# Tuning a minibinder against bacterial dUTP diphosphatase

The surface this minibinder covers on bacterial dUTP diphosphatase is built mostly from strands, with exposed aromatic and aliphatic side chains, several charged groups, adjoining loops and a short helical stretch. The 63-residue binder lays two helices across it.

Target sequence: MIKIYKSSSNSNYRIAYGESQGIDLASIENVLIEPLTRKSIRTGIYIALPKGTFGFIKERSSLALKKGLFTMAGIIDNSYRGEIIVVLYNSNKDKYVEIKEGEFIAQLLIVNVIEPNNIIEVDSLEELGKTIRGERGFGSSG

Starting binder: DKREELLRIALRMDDAFADLAIGMIRELSRAGLSSSTVAEIVNRVSEEHFEFKQRYLKWVDEQ

Folding the sequences together gives this model.
Amino acid sequence: MIKIYKSSSNSNYRIAYGESQGIDLASIENVLIEPLTRKSIRTGIYIALPKGTFGFIKERSSLALKKGLFTMAGIIDNSYRGEIIVVLYNSNKDKYVEIKEGEFIAQLLIVNVIEPNNIIEVDSLEELGKTIRGERGFGSSG
Amino acid sequence: DKREELLRIALRMDDAFADLAIGMIRELSRAGLSSSTVAEIVNRVSEEHFEFKQRYLKWVDEQ
């Protein structure tokens, strides 16, 4: 179960279709990025990732190709509770690039790192349990 | 054009770094490090990659 908190009405995220791990993250602010500089961009998104997973902040290729903005990869562990911050570098030498509030600026990928030491051997088939128990009625899609 | 082609190389370097980072996450986790320690280590490597990428992109802009 992924839990998300939005720190304001301007915080926005979107599930990336076709990729079950991807979450698009939007800027919470209007930012003007000077040529050949980098800026830390706030998303107003806070997340609690499932155990055995990490978040990986990845660029959106459209920002790089159309605007020249490249993202620093960020690693979010399942204990991190701080705001998700996206760092963008403006690779244009003489062009300011604007990021609008609400513009999607990065994708958060969920990486599964289940290891053998996270395996438990159960004594009965019943202990495998049912798949949707306990989480019914909790979620964004209903 | 030539500039776009060079920017696409930077994107490919990002893809290669993602593969490396995921591998590091898995190996460090297997070694028994806490998730926060793993993230700290890999984020340091990510910053080094980003610094190199910025130098490459500055070079691209000079072409």

All structures and outcomes here come from computation, and none has been measured experimentally. Each trial makes one or more swaps in the binder, starting from the best design so far, and is compared with that design.

## Trial 1: R8Q, A21L and K58R

Together, R8Q, A21L and K58R leave predicted affinity about level. Binder Arg58 gains hydrogen bonds to target Tyr89 and the Leu36 backbone, but Gln8 largely loses target Leu65. Leu21 meets target Phe56, as alanine did. Gains and losses may cancel, and the swaps are dropped.

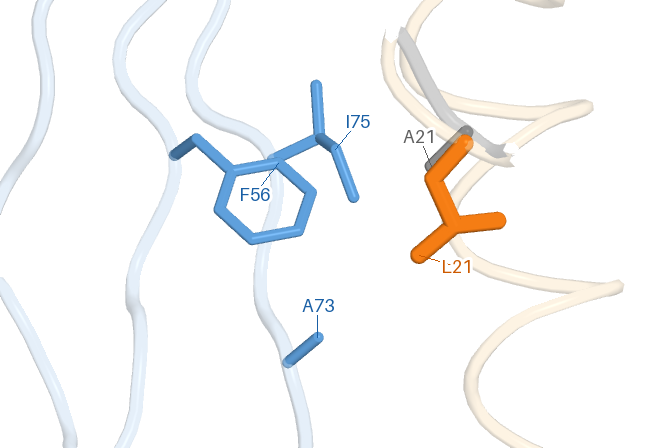
A21L near target Phe56, Ala73 and Ile75, with the old side chain gray, the new one orange and target residues blue. Dashes in these pictures mark polar contacts in a single prediction; a bond that most other predictions lack is treated as absent in the text.

## Trial 2: S46A

With S46A, predicted affinity rises. The serine, on the binder's second helix, hydrogen-bonds to the backbone of target Ala73, whereas alanine simply rests against that residue. A plausible reading is that the bond does not repay the cost of stripping water from the hydroxyl. The swap is kept.

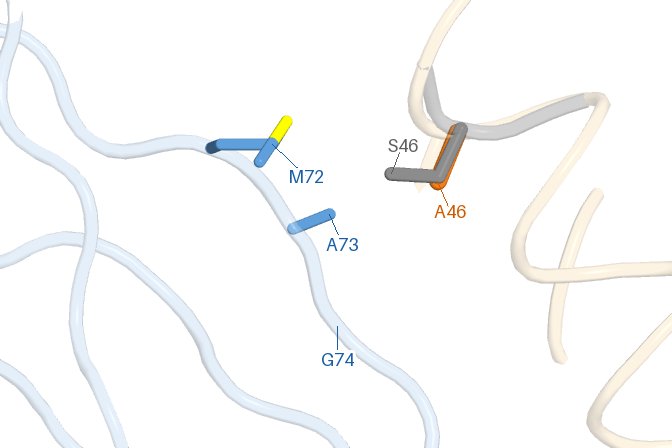
S46A beside target Met72, Ala73 and Gly74.

## Trial 3: L7I and L11R

Computed binding holds steady with L7I and L11R, so neither is retained. Binder Ile7 still touches target Phe70. Arg11 forms a salt bridge with target Glu59 but gives up leucine's contacts with Ser61 and Ala64, and binder Asp15 loses its bridge to target Lys58. The new charge pair may only offset those losses.

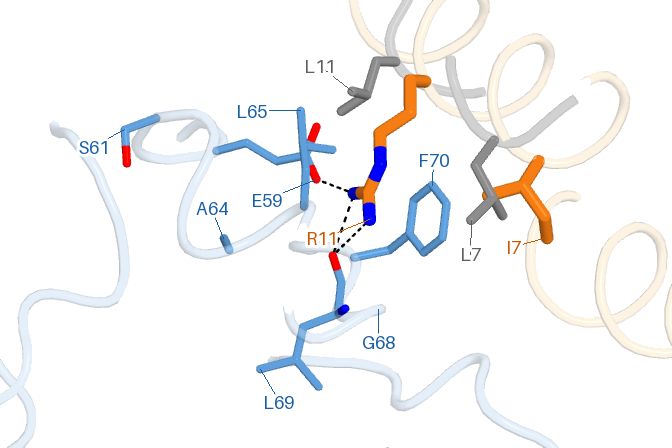
L7I and L11R with target Glu59, Ser61, Ala64, Leu65 and Phe70.

## Trial 4: Q54M

Q54M makes no appreciable difference to predicted affinity. Glutamine and methionine both lie against target Tyr89, so the more hydrophobic side chain finds no new partner. The best design so far keeps its glutamine.

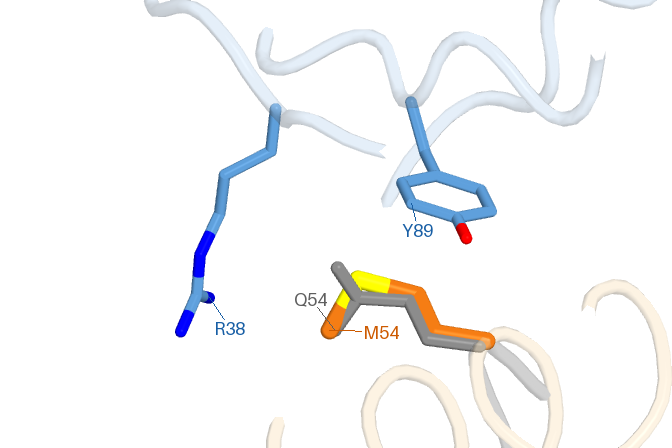
Q54M next to target Arg38 and Tyr89.

## Trial 5: D61N

Computed binding goes up with D61N, which is carried forward. Near the end of the binder's second helix, asparagine keeps the contact with target Lys93 and adds a hydrogen bond to the Ser91 backbone. Its amide can donate a hydrogen bond where aspartate cannot, which may explain the gain.

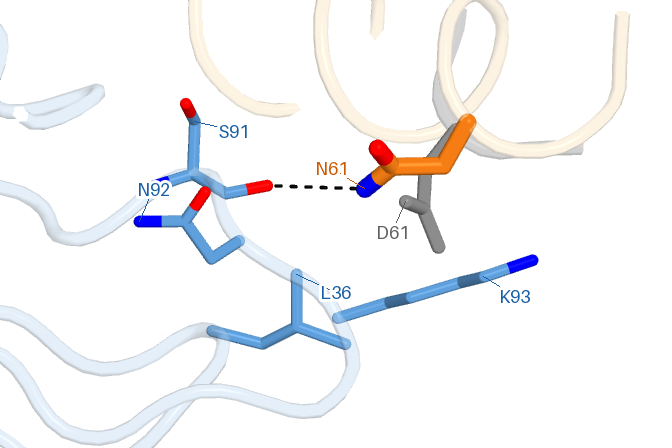
D61N alongside target Ser91, Asn92 and Lys93.

## Trial 6: I25M, S29T and Q54M

When I25M, S29T and Q54M arrive together, predicted affinity rises, and all three stay. Binder Met25 keeps target Phe54 and Ile75 but releases Val113, which Thr29 now covers more fully than serine did. Met54 remains against target Tyr89. Since Q54M alone was neutral, the first-helix pair is the likelier source, though neither swap is isolated.

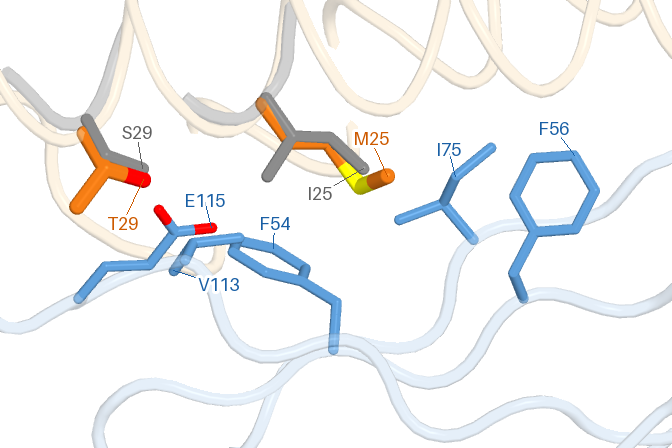
I25M and S29T among target Phe54, Ile75 and Val113.

## Trial 7: D14E

Predicted affinity falls with D14E, and the swap is discarded. Binder Asp14, on the first helix, already sits close to the negative charge of target Glu59. Glutamate preserves that pairing, and its extra length may make the repulsion harder to avoid. A new salt bridge between binder Arg30 and target Glu115 does not rescue it.

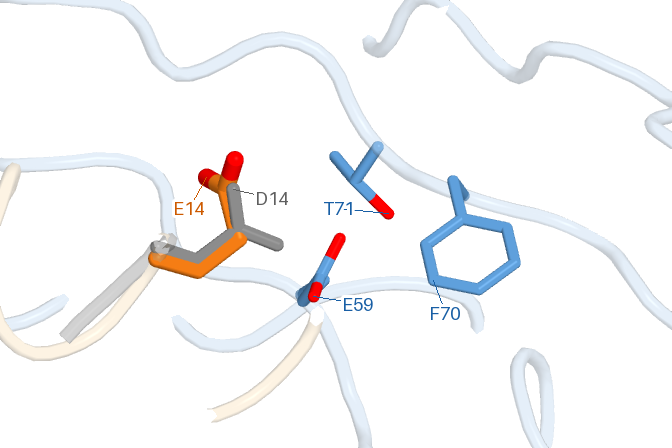
D14E near target Glu59, Phe70 and Thr71.

## Trial 8: D14S and A18E

D14S with A18E sends computed binding up, and both are adopted. Binder Ser14 replaces the like-charge encounter with a hydrogen bond to target Glu59. One turn along, Glu18 keeps alanine's contact with target Phe56 and adds a salt bridge to target Lys58. Both seem to improve the charge match, but their shares cannot be separated.

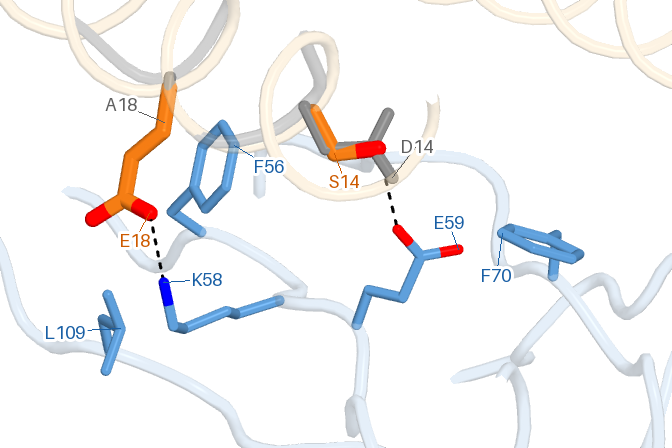
D14S and A18E with target Phe56, Lys58 and Glu59.

## Trial 9: M25D, R30K and N43Y

Predicted affinity falls sharply with M25D, R30K and N43Y, so all are rejected. Binder Asp25 loses target Ile75 and puts a charge against Phe54. Tyr43 moves onto target Met72, abandoning asparagine's contact and backbone hydrogen bond with Ile75. Lys30 only grazes target Glu115. Disruption around Ile75 is a likely cause, although no single swap can be blamed.

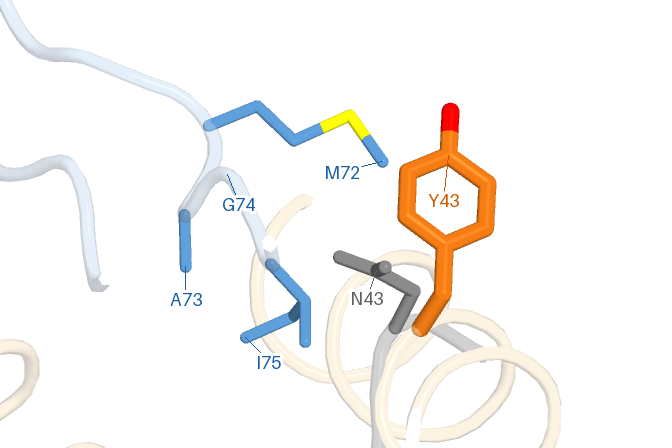
N43Y beside target Met72, Ala73, Gly74 and Ile75.

## Trial 10: S36R, M54W and K58L

Computed binding goes down with S36R, M54W and K58L, and none is kept. Binder Arg36 and Leu58 stay marginal. Trp54 spreads over target Leu36, Tyr89, Asn90 and Ser91 but leaves Arg38. Binder Glu51 also loses its salt bridge to that arginine, and Phe50 loses target Val87. The bulky ring may be unsettling its neighbors.

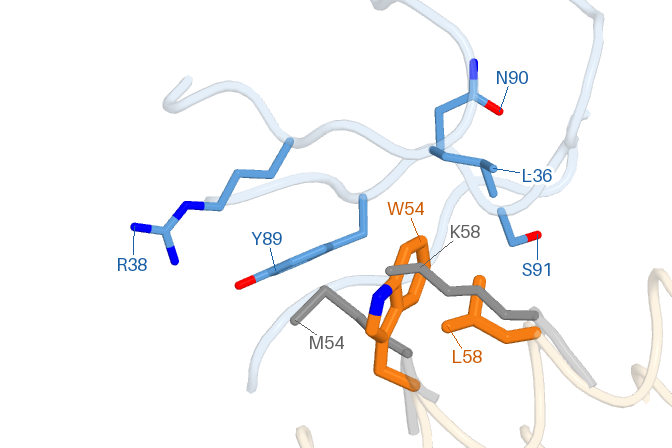
M54W and K58L near target Leu36, Arg38 and Tyr89.

## Trial 11: V42L

V42L leaves predicted affinity essentially unchanged. Either side chain reaches target Ile75 from the second helix, suggesting that the extra carbon is tolerated but adds little. The binder keeps valine.

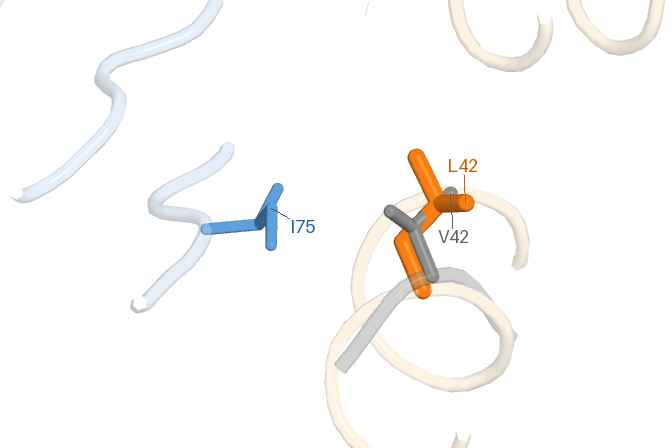
V42L with target Ile75.

## Trial 12: F50I

With F50I alone, computed binding goes down steeply. Binder Phe50 spans target Thr71, Met72, Val87 and Tyr89, of which isoleucine retains only Met72. Binder Ala46 also comes away from target Ala73. A shorter, branched side chain apparently cannot cover this broad patch as the ring does, so phenylalanine stays.

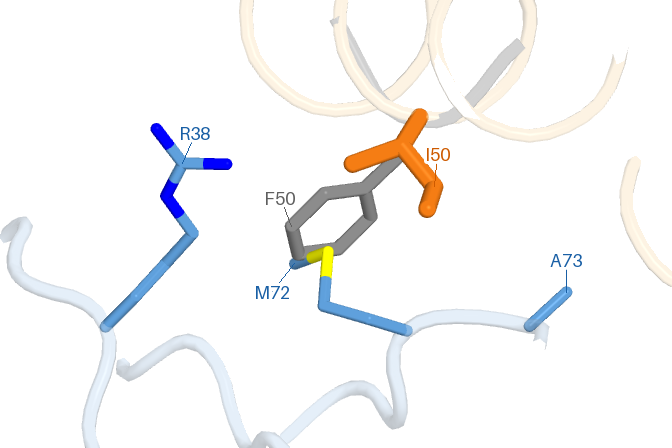
F50I, with the old binder laid onto the new pose, near target Arg38, Met72 and Ala73.

## Trial 13: L11A

L11A makes predicted affinity fall and is not retained. From the first helix, leucine fits against target Glu59, Ser61, Ala64, Leu65 and Phe70, while alanine hardly reaches this surface. Lost nonpolar burial is the probable cost. Arginine's tolerance here in trial 3 fits a need for length, since it still reached Leu65 and Phe70.

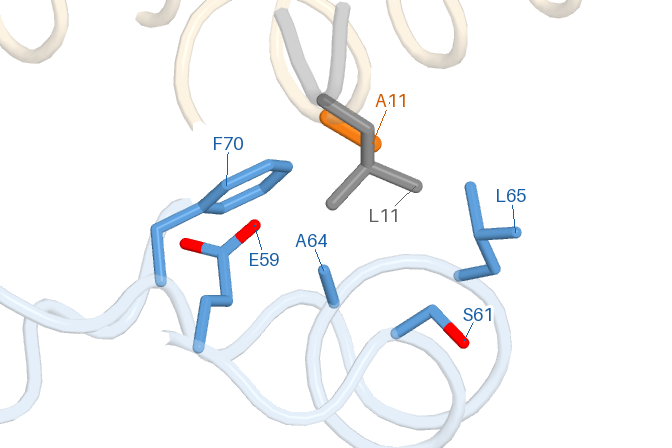
L11A among target Glu59, Ser61, Ala64, Leu65 and Phe70.

## Trial 14: R3H, S35Q and L57K

R3H, S35Q and L57K bring a large fall in predicted affinity and are dropped. Binder position 3 remains peripheral. Gln35 trades serine's hydrogen bonds with target Asp77 and Asn78 for bonds to the Thr53 and Asn78 backbone. Lys57 loses leucine's hold on target Phe70 and Tyr89, and binder Lys53 lets go of target Phe70 and Thr71. Uncovering those aromatics may be costly, though the swaps are not separated.

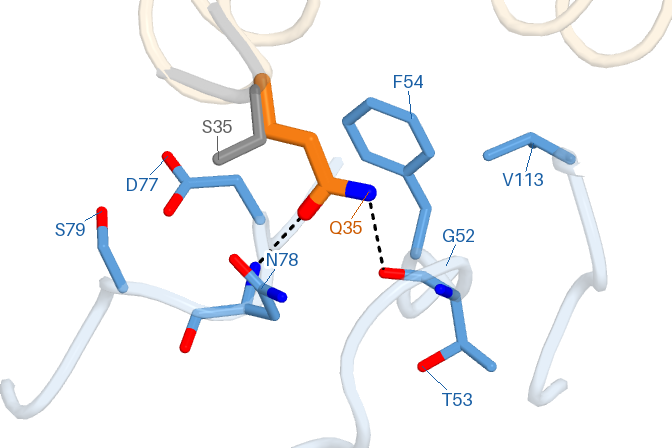
S35Q with target Thr53, Phe54, Asp77 and Asn78.

## Trial 15: D1S, S35A and K58E

Computed binding stays about the same with D1S, S35A and K58E, which are not adopted. Binder positions 1 and 58 have little or no target contact. Ala35 still touches target Phe54 and Asp77 without serine's hydrogen bonds, suggesting those bonds contribute little overall.

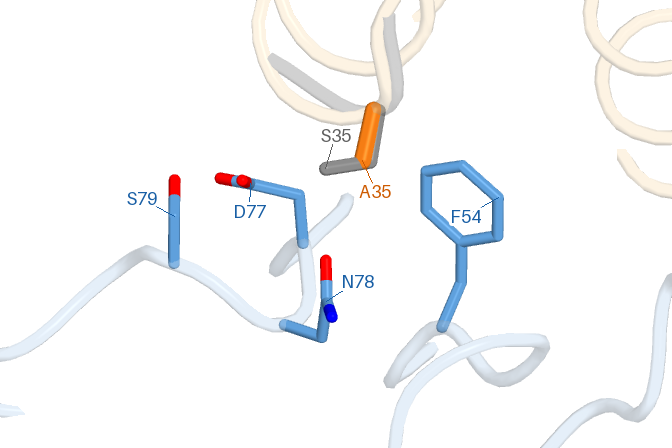
S35A beside target Phe54, Asp77 and Asn78.

## Trial 16: V38A

After V38A, predicted affinity is roughly where it was. Alanine no longer reaches target Phe54, but binder Ile22 picks up that ring and Arg26 pairs with target Glu115. These shifts may compensate. Valine remains in the best design so far.

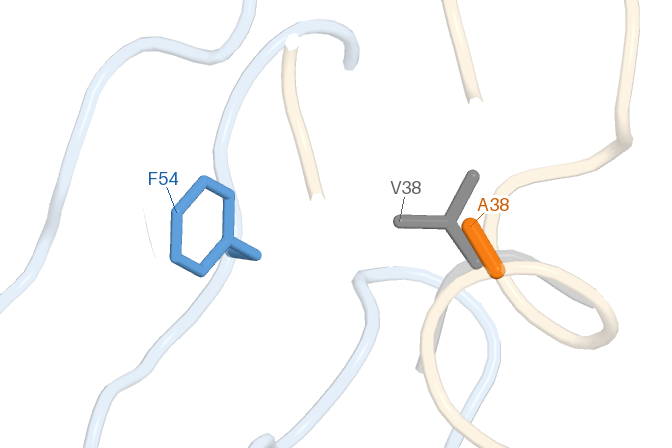
V38A near target Phe54.

## Trial 17: R30H

R30H has no clear effect on computed binding and is left out. Neither arginine nor histidine makes a lasting target contact from this first-helix position, which fits the flat result.

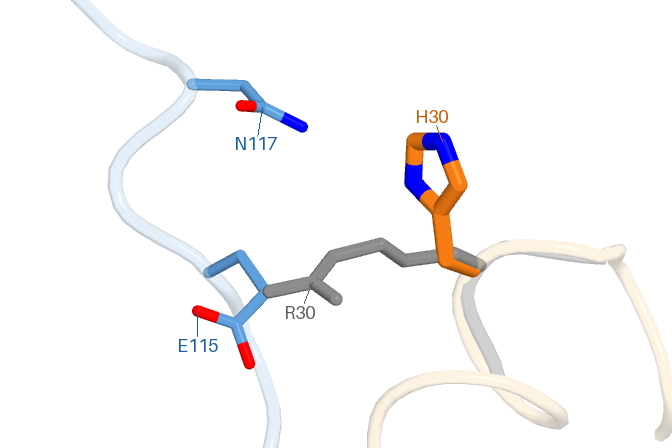
R30H with target Glu115 and Asn117.

## Trial 18: L11F, R26Q and M54K

Combining L11F, R26Q and M54K drives computed binding far down, and the set is discarded. Binder Phe11 loses target Ala64, Leu65 and Phe70. Gln26 lacks arginine's hydrogen bond to the target Asn112 backbone, and Lys54 brings a positive charge close to target Arg38. Any of these could contribute.

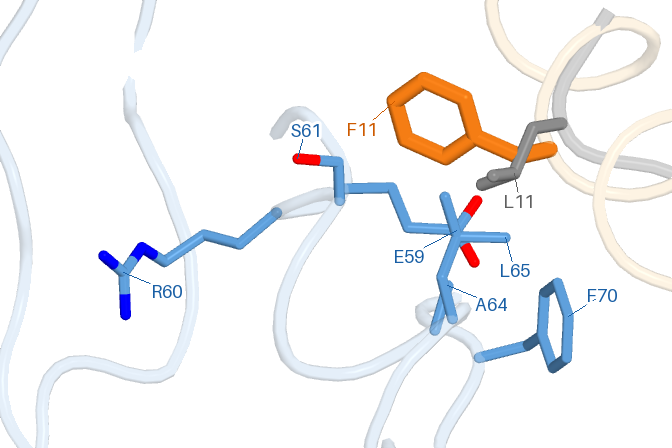
L11F among target Glu59, Ser61, Ala64, Leu65 and Phe70.

## The final design

The best design overall comes from trial 8 and carries D14S, A18E, I25M, S29T, S46A, Q54M and D61N. Its predicted affinity is far above that of the start, and its interface is modelled with confidence.

Final binder: DKREELLRIALRMSDAFEDLAIGMMRELTRAGLSSSTVAEIVNRVAEEHFEFKMRYLKWVNEQ

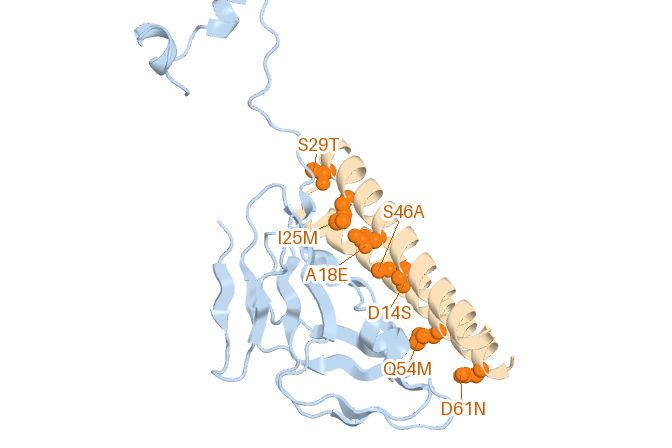
The whole final complex, with the target pale blue, the binder pale orange and side chains that differ from the start as orange spheres.

## What this target wants from a binder

The predictions favor well-shaped hydrophobic anchors. Single swaps give the clearest support for binder Phe50, over target Met72, Val87 and Tyr89, and binder Leu11, against target Leu65 and Phe70. Combined swaps suggest also keeping binder positions 25 and 57 nonpolar, with Asn43 and Arg26 bonded to the target backbone.

Around those anchors, they favor a small nonpolar residue at binder position 46 and a neutral amide at 61. Ser14 and Glu18 are favored as a pair, facing target Glu59 and Lys58 respectively, and Met25, Thr29 and Met54 as a group. Binder positions 30, 38 and 42 each tolerate the swap tried alone there.

Predicted affinity argues against shrinking the two main anchors or putting glutamate at binder position 14. With less certainty, it also argues against charge at 25 or 57, aromatic rings at 11 or 43, and tryptophan or lysine at 54.